Student: The target is a cyclic nucleotide-binding domain-containing protein from Chloroflexota.

Target sequence: MISPERLRFYPFFGNFPHKNLVQLADMAEERIVQPGEIIFREGDEIDHIFLIESGAVGLSMAIPVRDKEHSISDQLTGELETEEIVISALDRGDVFGWSGLIPPHISTATARALTECRLLAFDCDALRDAFRKDCRFGYIMLLKIGQVIRQRFEDLHMELLADKVAAMPQPAVR

Starting minibinder: DDDYLRAFLKRLIEFLEMFIEYLDEEIDDDDDDDDENAGKHFEAMLEILQMLYQQYNFFVREYRRR

Predicted structure:
Amino acid sequence: MISPERLRFYPFFGNFPHKNLVQLADMAEERIVQPGEIIFREGDEIDHIFLIESGAVGLSMAIPVRDKEHSISDQLTGELETEEIVISALDRGDVFGWSGLIPPHISTATARALTECRLLAFDCDALRDAFRKDCRFGYIMLLKIGQVIRQRFEDLHMELLADKVAAMPQPAVR
Amino acid sequence: DDDYLRAFLKRLIEFLEMFIEYLDEEIDDDDDDDDENAGKHFEAMLEILQMLYQQYNFFVREYRRR
């Protein structure tokens, strides 16, 4: 059990009414995870959303190995060889695991601690129950998750632009 | 190719911004409409968010596959 003021510090929780911050604080669980520890794996059913209070978490996906020959048997069995690719690094103030609120509640990425992390965990069943009783609380949560997804799109867009600029021939500038 | 991907991503960002503004307006409406309409509206918004998240996941996988 933590203070609502501890949550209000983080931008993700900024525009919640005080009563909802109290609800969030009441359900919050502190977790300490060690470097290398798996928080959840790609394909897991997720039952908590996490806020990072300190440390860094890496999100990764298993991507089929592109430059390796794959047999028809591999394709038919679905046993393609994969490589784990880190797609994001998250740190203090970032929220992850929101897939637990979005059907089908299955993670699309593996979350692994890159350092020792202090996390706050929020039970997704408790959140869904709270949303049924308070739709405004649910809408605010959806808005915050939407903002996180928007930031992920923006980051990817900047990465694509940076790759394009890096690949351009250096112009002869006068 | 990369230009199509960038253009598509920019359109998703624009749509997501419109979606966020819509949610922000619904929150400020301080609407106490009957619970039945509010419940159906919330589920529709959740479905929209699900679709956007699926597009993000698809895009990340296609980009990283290269």
């Amino acid at each position: 059990m933590i203070s609502p003021e501890r949550l209000r510090f983080y931008p993700f929780f900024g525009n919640f009414p005080h009563k909802n911050l109290v609800q969030l604080a009441d359900m919050a669980e502190e977790r300490i995870v060690q470097p290398g520890e798996i928080i959840f794996r790609e394909g897991d059913e997720i039952d908590h959303i996490f806020l990072i209070e300190s440390g860094a978490v890496g999100l990764s996906m298993a991507i089929p190995v592109r430059d390796k020959e794959h047999s028809i048997s591999d394709q038919l069995t679905g046993e393609l060889e994969t490589e784990e690719i880190v797609i994001s690094a998250l740190d203090r103030g970032d929220v992850f695991g929101w897939s637990g609120l979005i059907p089908p509640h299955i993670s699309t990425a593996t979350a692994r601690a890159l350092t020792e992390c202090r996390l706050l965990a929020f039970d997704c069943d408790a959140l869904r129950d709270a949303f049924r009783k308070d739709c405004r609380f649910g809408y605010i949560m959806l808005l915050k998750i939407g903002q996180v997804i928007r930031q992920r799109f923006e980051d990817l867009h900047m990465e694509l632009l940076a790759d394009k600029v890096a690949a351009m021939p250096q112009p002869a500038v006068r | 190719d990369d230009d199509y991907l960038r253009a598509f991503l920019k359109r998703l960002i624009e749509f997501l911004e419109m979606f966020i503004e819509y949610l922000d307006e619904e929150i400020d409406d301080d609407d106490d409409d009957d619970d039945e309409n509010a419940g159906k509206h919330f589920e529709a918004m959740l479905e929209i968010l699900q679709m956007l998240y699926q597009q993000y996941n698809f895009f990340v996988r296609e980009y990283r596959r290269r």

Tutor: The structures and outcomes here are computed by a model, and real binding may differ.

Student: What happens when the binder's Tyr53 goes to His?

Tutor: Predicted binding is essentially unchanged. On the binder's second helix, Tyr53 rests against the target's Trp98 and Ile149 and hydrogen-bonds to Thr108. The smaller His keeps only Trp98, so perhaps that ring contact is enough. Tyr stays.

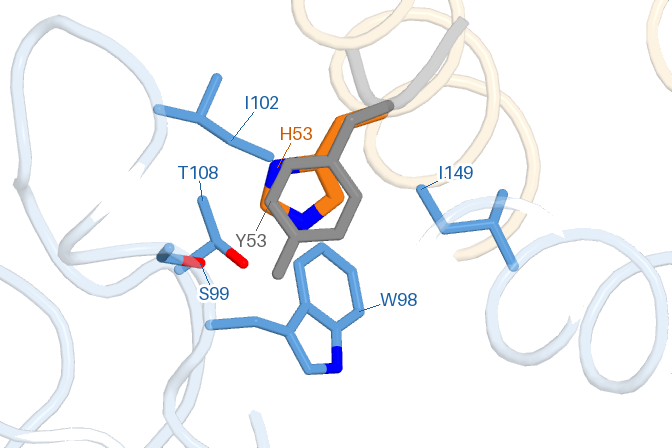
Tyr53 to His near the target's Trp98, Thr108 and Ile149, with the old side chain gray, the new one orange and target residues blue. Dashes in these pictures mark polar contacts in a single prediction; the discussion ignores those that don't recur across predictions.

Student: And Ile20 to Asn, on the first helix?

Tutor: It scores level with the baseline. Ile20 lies against the target's Leu143, which the polar Asn only grazes. New contacts from the binder's N-terminal end to the target's Phe153 and His157 may compensate. The baseline stands.

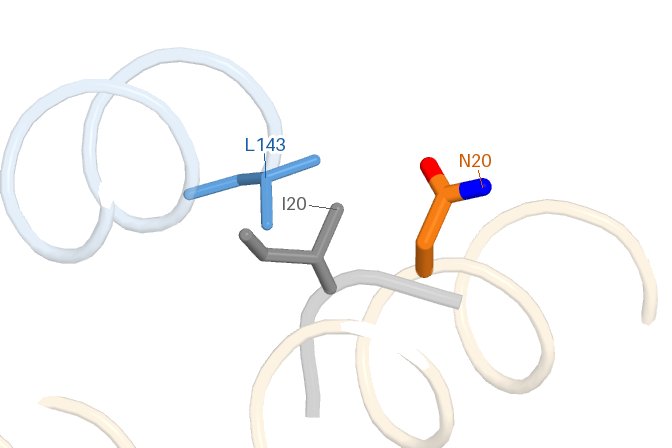
Ile20 to Asn beside the target's Leu143, with the old binder overlaid on the new pose.

Student: What about Gln50 to Val, on the second helix?

Tutor: No change is predicted. Gln50 touches the target's loop residues Ile102 and Pro103 and hydrogen-bonds to the Pro103 backbone. Val retains just Ile102, suggesting the bond is dispensable. We keep Gln.

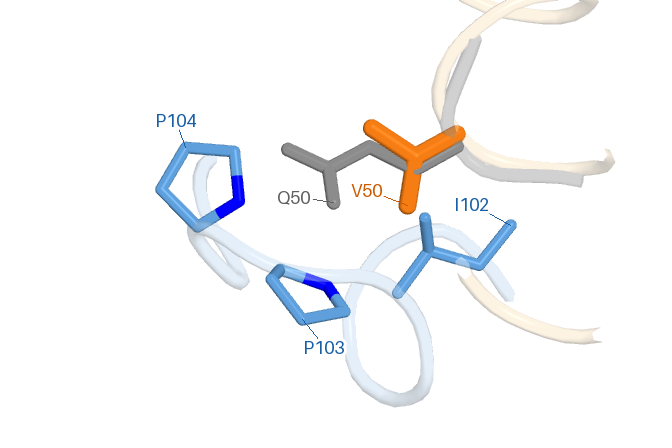
Gln50 to Val by the target's Ile102, Pro103 and Pro104.

Student: How does Ile20 to Lys fare?

Tutor: It ties with the baseline and is set aside. Lys still leans on the target's Leu143, plausibly using its hydrocarbon stem. With Asn also tolerated, this position seems undemanding.

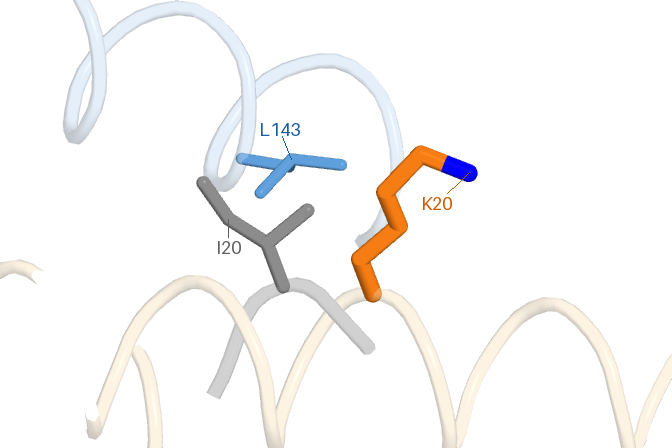
Ile20 to Lys beside the target's Leu143, with the old binder overlaid on the new pose.

Student: And Leu46 to Gln, on the second helix?

Tutor: That is predicted to improve binding. Leu46 sits against the target's Ile102 and Pro103. Gln keeps Pro103, reaches Leu142 and hydrogen-bonds to the backbone of Leu101. A flexible side chain with a polar tip may suit this mix of greasy side chains and exposed backbone. Elsewhere, the binder's Ile27 meets the target's Arg136, while its Phe42 loses a backbone hydrogen bond to the target's Tyr139. Gln46 joins the baseline.

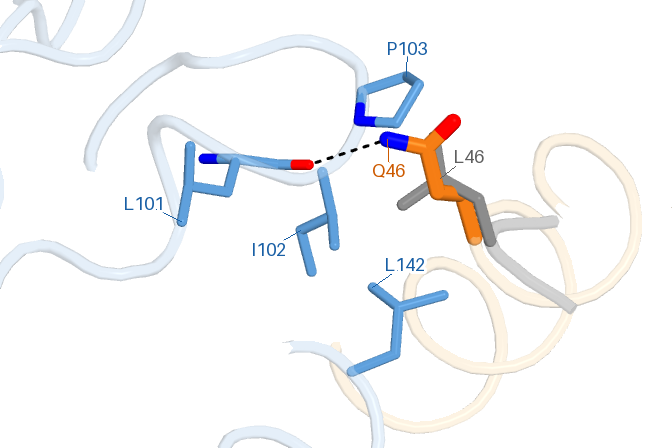
Leu46 to Gln among the target's Leu101, Ile102, Pro103 and Leu142.

Student: What does Gln50 to Gly do on that baseline?

Tutor: It brings a predicted gain. Gln50 now touches only the target's Pro103, and Gly hardly reaches the loop. Around it, the binder's Glu47 takes over from Gln46 against Pro103, and its Tyr53 picks up the target's Ser99. Gly usually destabilizes helices, but removing the side chain may let this one settle against the loop, in a way Val perhaps cannot. Gly50 is carried forward.

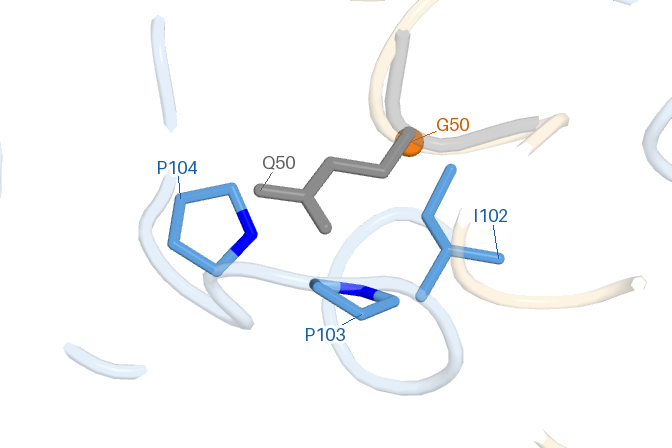
Gln50 to Gly by the target's Ile102, Pro103 and Pro104.

Student: What about Ala38 to Ser, early in the second helix?

Tutor: The prediction hardly moves. Ala38 only brushes the target's Cys135 and Tyr139, and Ser only brushes Tyr139. The hydroxyl finds no partner on the target, and Ala stays.

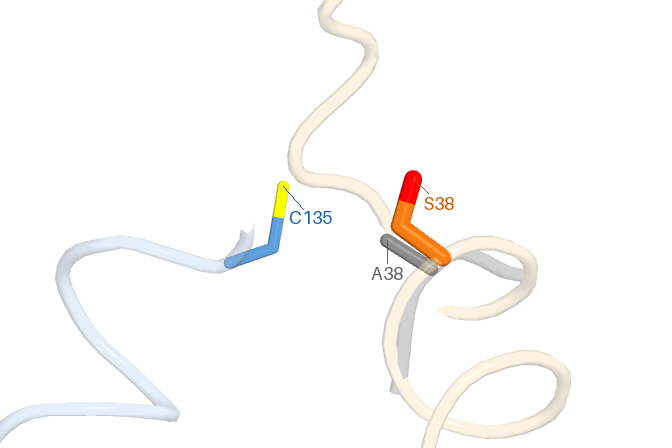
Ala38 to Ser near the target's Cys135.

Student: And Asp33 to Gly?

Tutor: It scores about the same and is not kept. The position lies in the loop between the binder's helices, where neither residue makes lasting contact with the target.

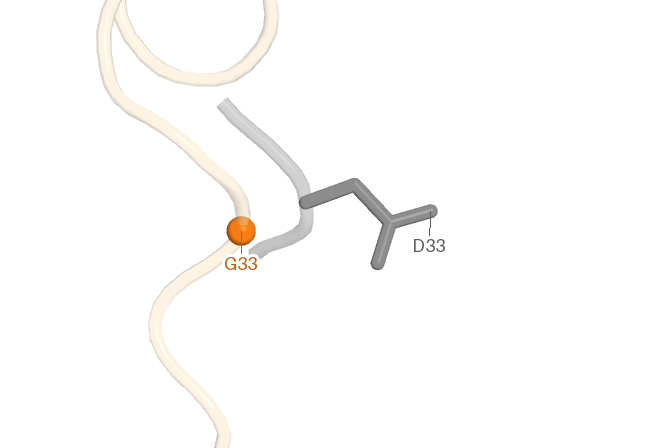
Asp33 to Gly, with the old binder overlaid on the new pose and no target residue near enough to show.

Student: How about Glu26 to Ala, on the first helix?

Tutor: The substitution is predicted to be neutral. Glu26 lies against the target's Tyr139, which Ala no longer holds. A new salt bridge from the binder's Glu17 to the target's Arg150 could offset that. Glu26 remains.

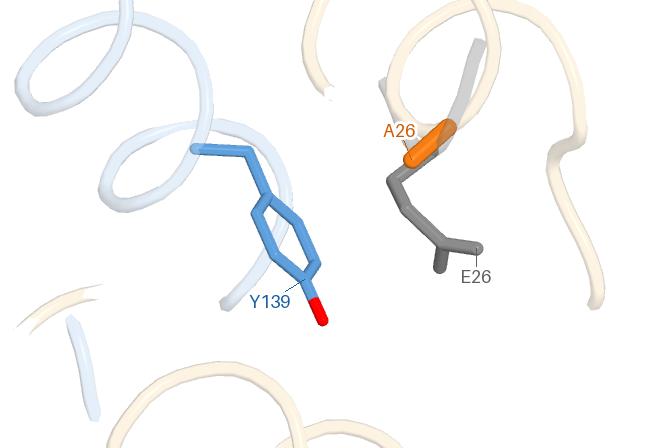
Glu26 to Ala beside the target's Tyr139.

Student: And Asp2 to Ile?

Tutor: It scores even with the baseline, so Asp stays. At this tip of the first helix neither residue steadily engages the target, leaving the added hydrophobic surface unused.

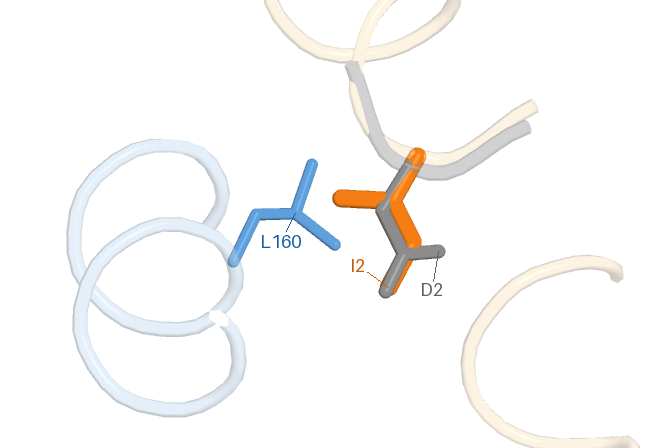
Asp2 to Ile near the target's Leu160.

Student: What follows from Tyr63 to Phe, late in the second helix?

Tutor: Predicted binding holds steady. Tyr63 contacts the target's Leu156, Glu159, Leu160 and Asp163, hydrogen-bonding to the last. Phe lacks the hydroxyl and keeps only the leucines, suggesting that the ring does most of the work. The baseline keeps Tyr.

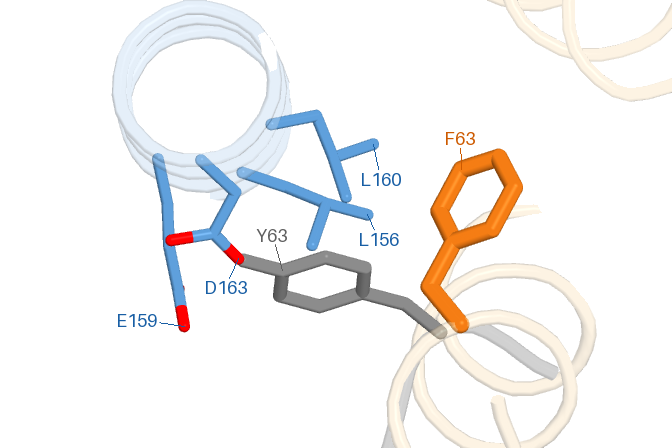
Tyr63 to Phe by the target's Leu156, Glu159, Leu160 and Asp163.

Student: And Val60 to Tyr, a turn earlier?

Tutor: It scores neither above nor below the baseline. Val60 covers Met61 and Ile87 on the target's strands, and Tyr keeps both while adding Leu156. There is apparently room for a ring but no reward, so Val stays.

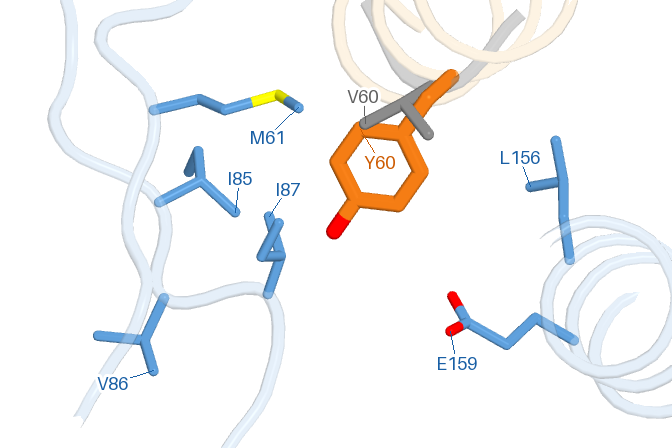
Val60 to Tyr near the target's Met61, Ile87 and Leu156.

Student: What about Gln46 to Lys?

Tutor: No real difference is predicted. Lys keeps the contact with the target's Leu142 but loses the hydrogen bond to Leu101, so that bond alone probably doesn't explain Gln's advantage over Leu. What Gln and Lys share is a long, polar-tipped side chain reaching Leu142. Gln is retained.

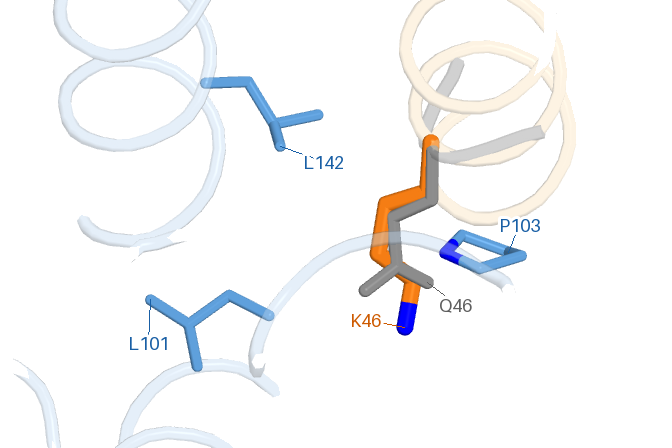
Gln46 to Lys among the target's Leu101, Pro103 and Leu142.

Student: And its neighbor, Glu47 to Ala?

Tutor: That scores on a par with the baseline and is dropped. Glu47 rests on the target's Pro103, which Ala scarcely reaches. Meanwhile, the binder's Leu49 and Val60 gain contacts with the target's Ile149 and Leu156, respectively.

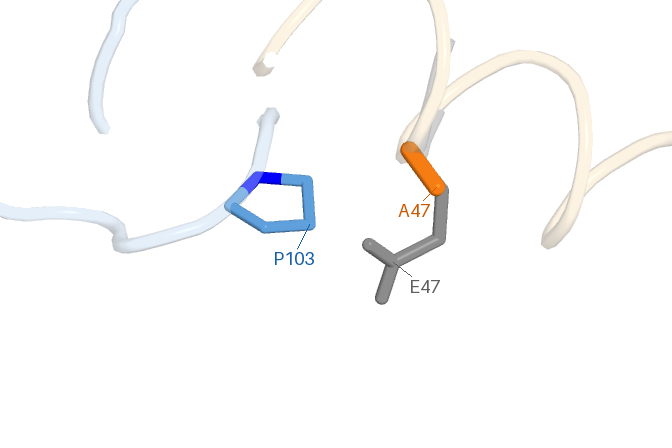
Glu47 to Ala beside the target's Pro103.

Student: How does Glu47 to Tyr compare?

Tutor: It is another predicted tie. Aromatic rings can stack on proline, but this one only skims the target's Pro103. Since small and large replacements are both tolerated, the contact seems minor. Glu stays.

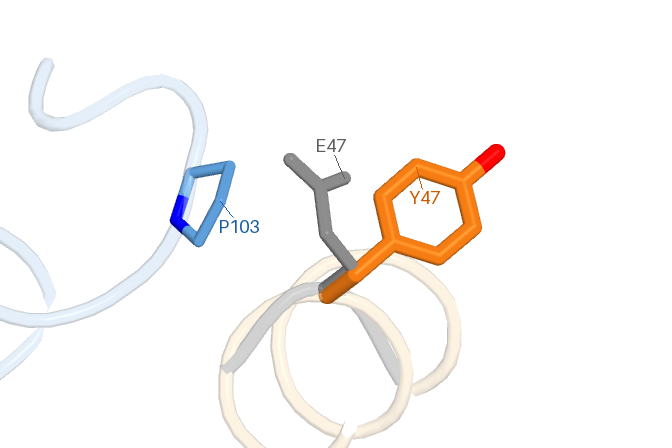
Glu47 to Tyr beside the target's Pro103.

Student: And Leu9 to Phe, on the first helix?

Tutor: That is predicted to impair binding severely. Leu9 nestles against the target's Phe153, Leu156 and His157. Phe keeps Phe153 but otherwise meets Ile149 and Arg150, further back along that helix. The binder's Asp3 loses its salt bridge to the target's Lys164, and its Arg6 leaves the target's Leu160 and Leu161. The ring is probably too bulky for the site and displaces the first helix. Leu stays.

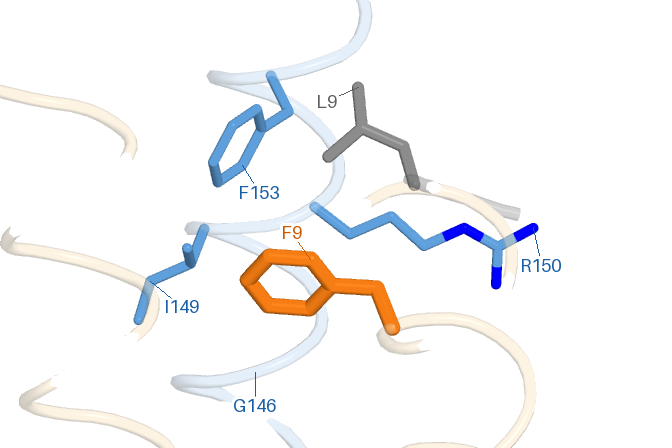
Leu9 to Phe near the target's Ile149, Arg150 and Phe153, with the old binder overlaid on the new pose.

Student: Which design is best overall?

Tutor: The one carrying Leu46 to Gln and Gln50 to Gly. It scores far above the start, and its interface is predicted with confidence.

Final sequence: DDDYLRAFLKRLIEFLEMFIEYLDEEIDDDDDDDDENAGKHFEAMQEILGMLYQQYNFFVREYRRR

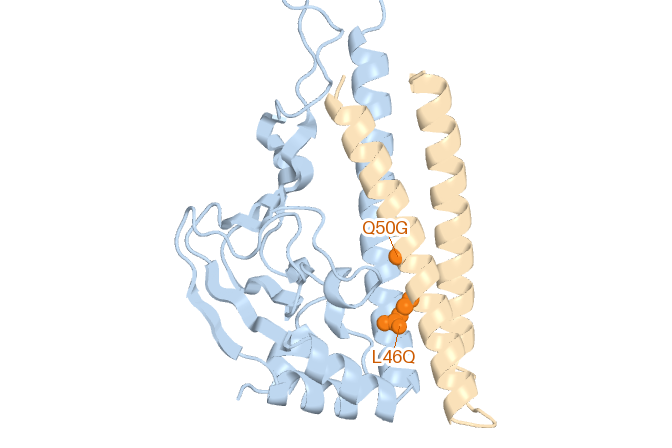
The final complex, with the target pale blue, the binder pale orange and the changed side chains as orange spheres.

Student: So what does this target want from a binder?

Tutor: The predictions favor two helices laying mostly hydrophobic side chains along the target's helical stretch from Tyr139 to Leu160. The binder's Leu9, Leu12, Ile13, Leu16 and Tyr56 surround the target's Phe153, while its Leu23, Ile27, Phe42 and Leu49 cover the patch around the target's Tyr139 and Leu142. Salt bridges join the binder's Asp3, Arg61 and Arg64 to the target's Lys164, Glu42 and Glu159, respectively. Of all these binder positions, only 9 is probed by substitution.

Facing the target's Leu101 to Pro103 stretch, the predictions favor a long polar side chain at binder position 46 and Gly at 50. Either ring tried serves at 53 and 63, and 60 accepts Val or Tyr. Positions 2, 20, 26, 33, 38 and 47 tolerate their substitutions without predicted benefit. The thing to avoid is extra bulk at position 9, where Leu is strongly favored over Phe.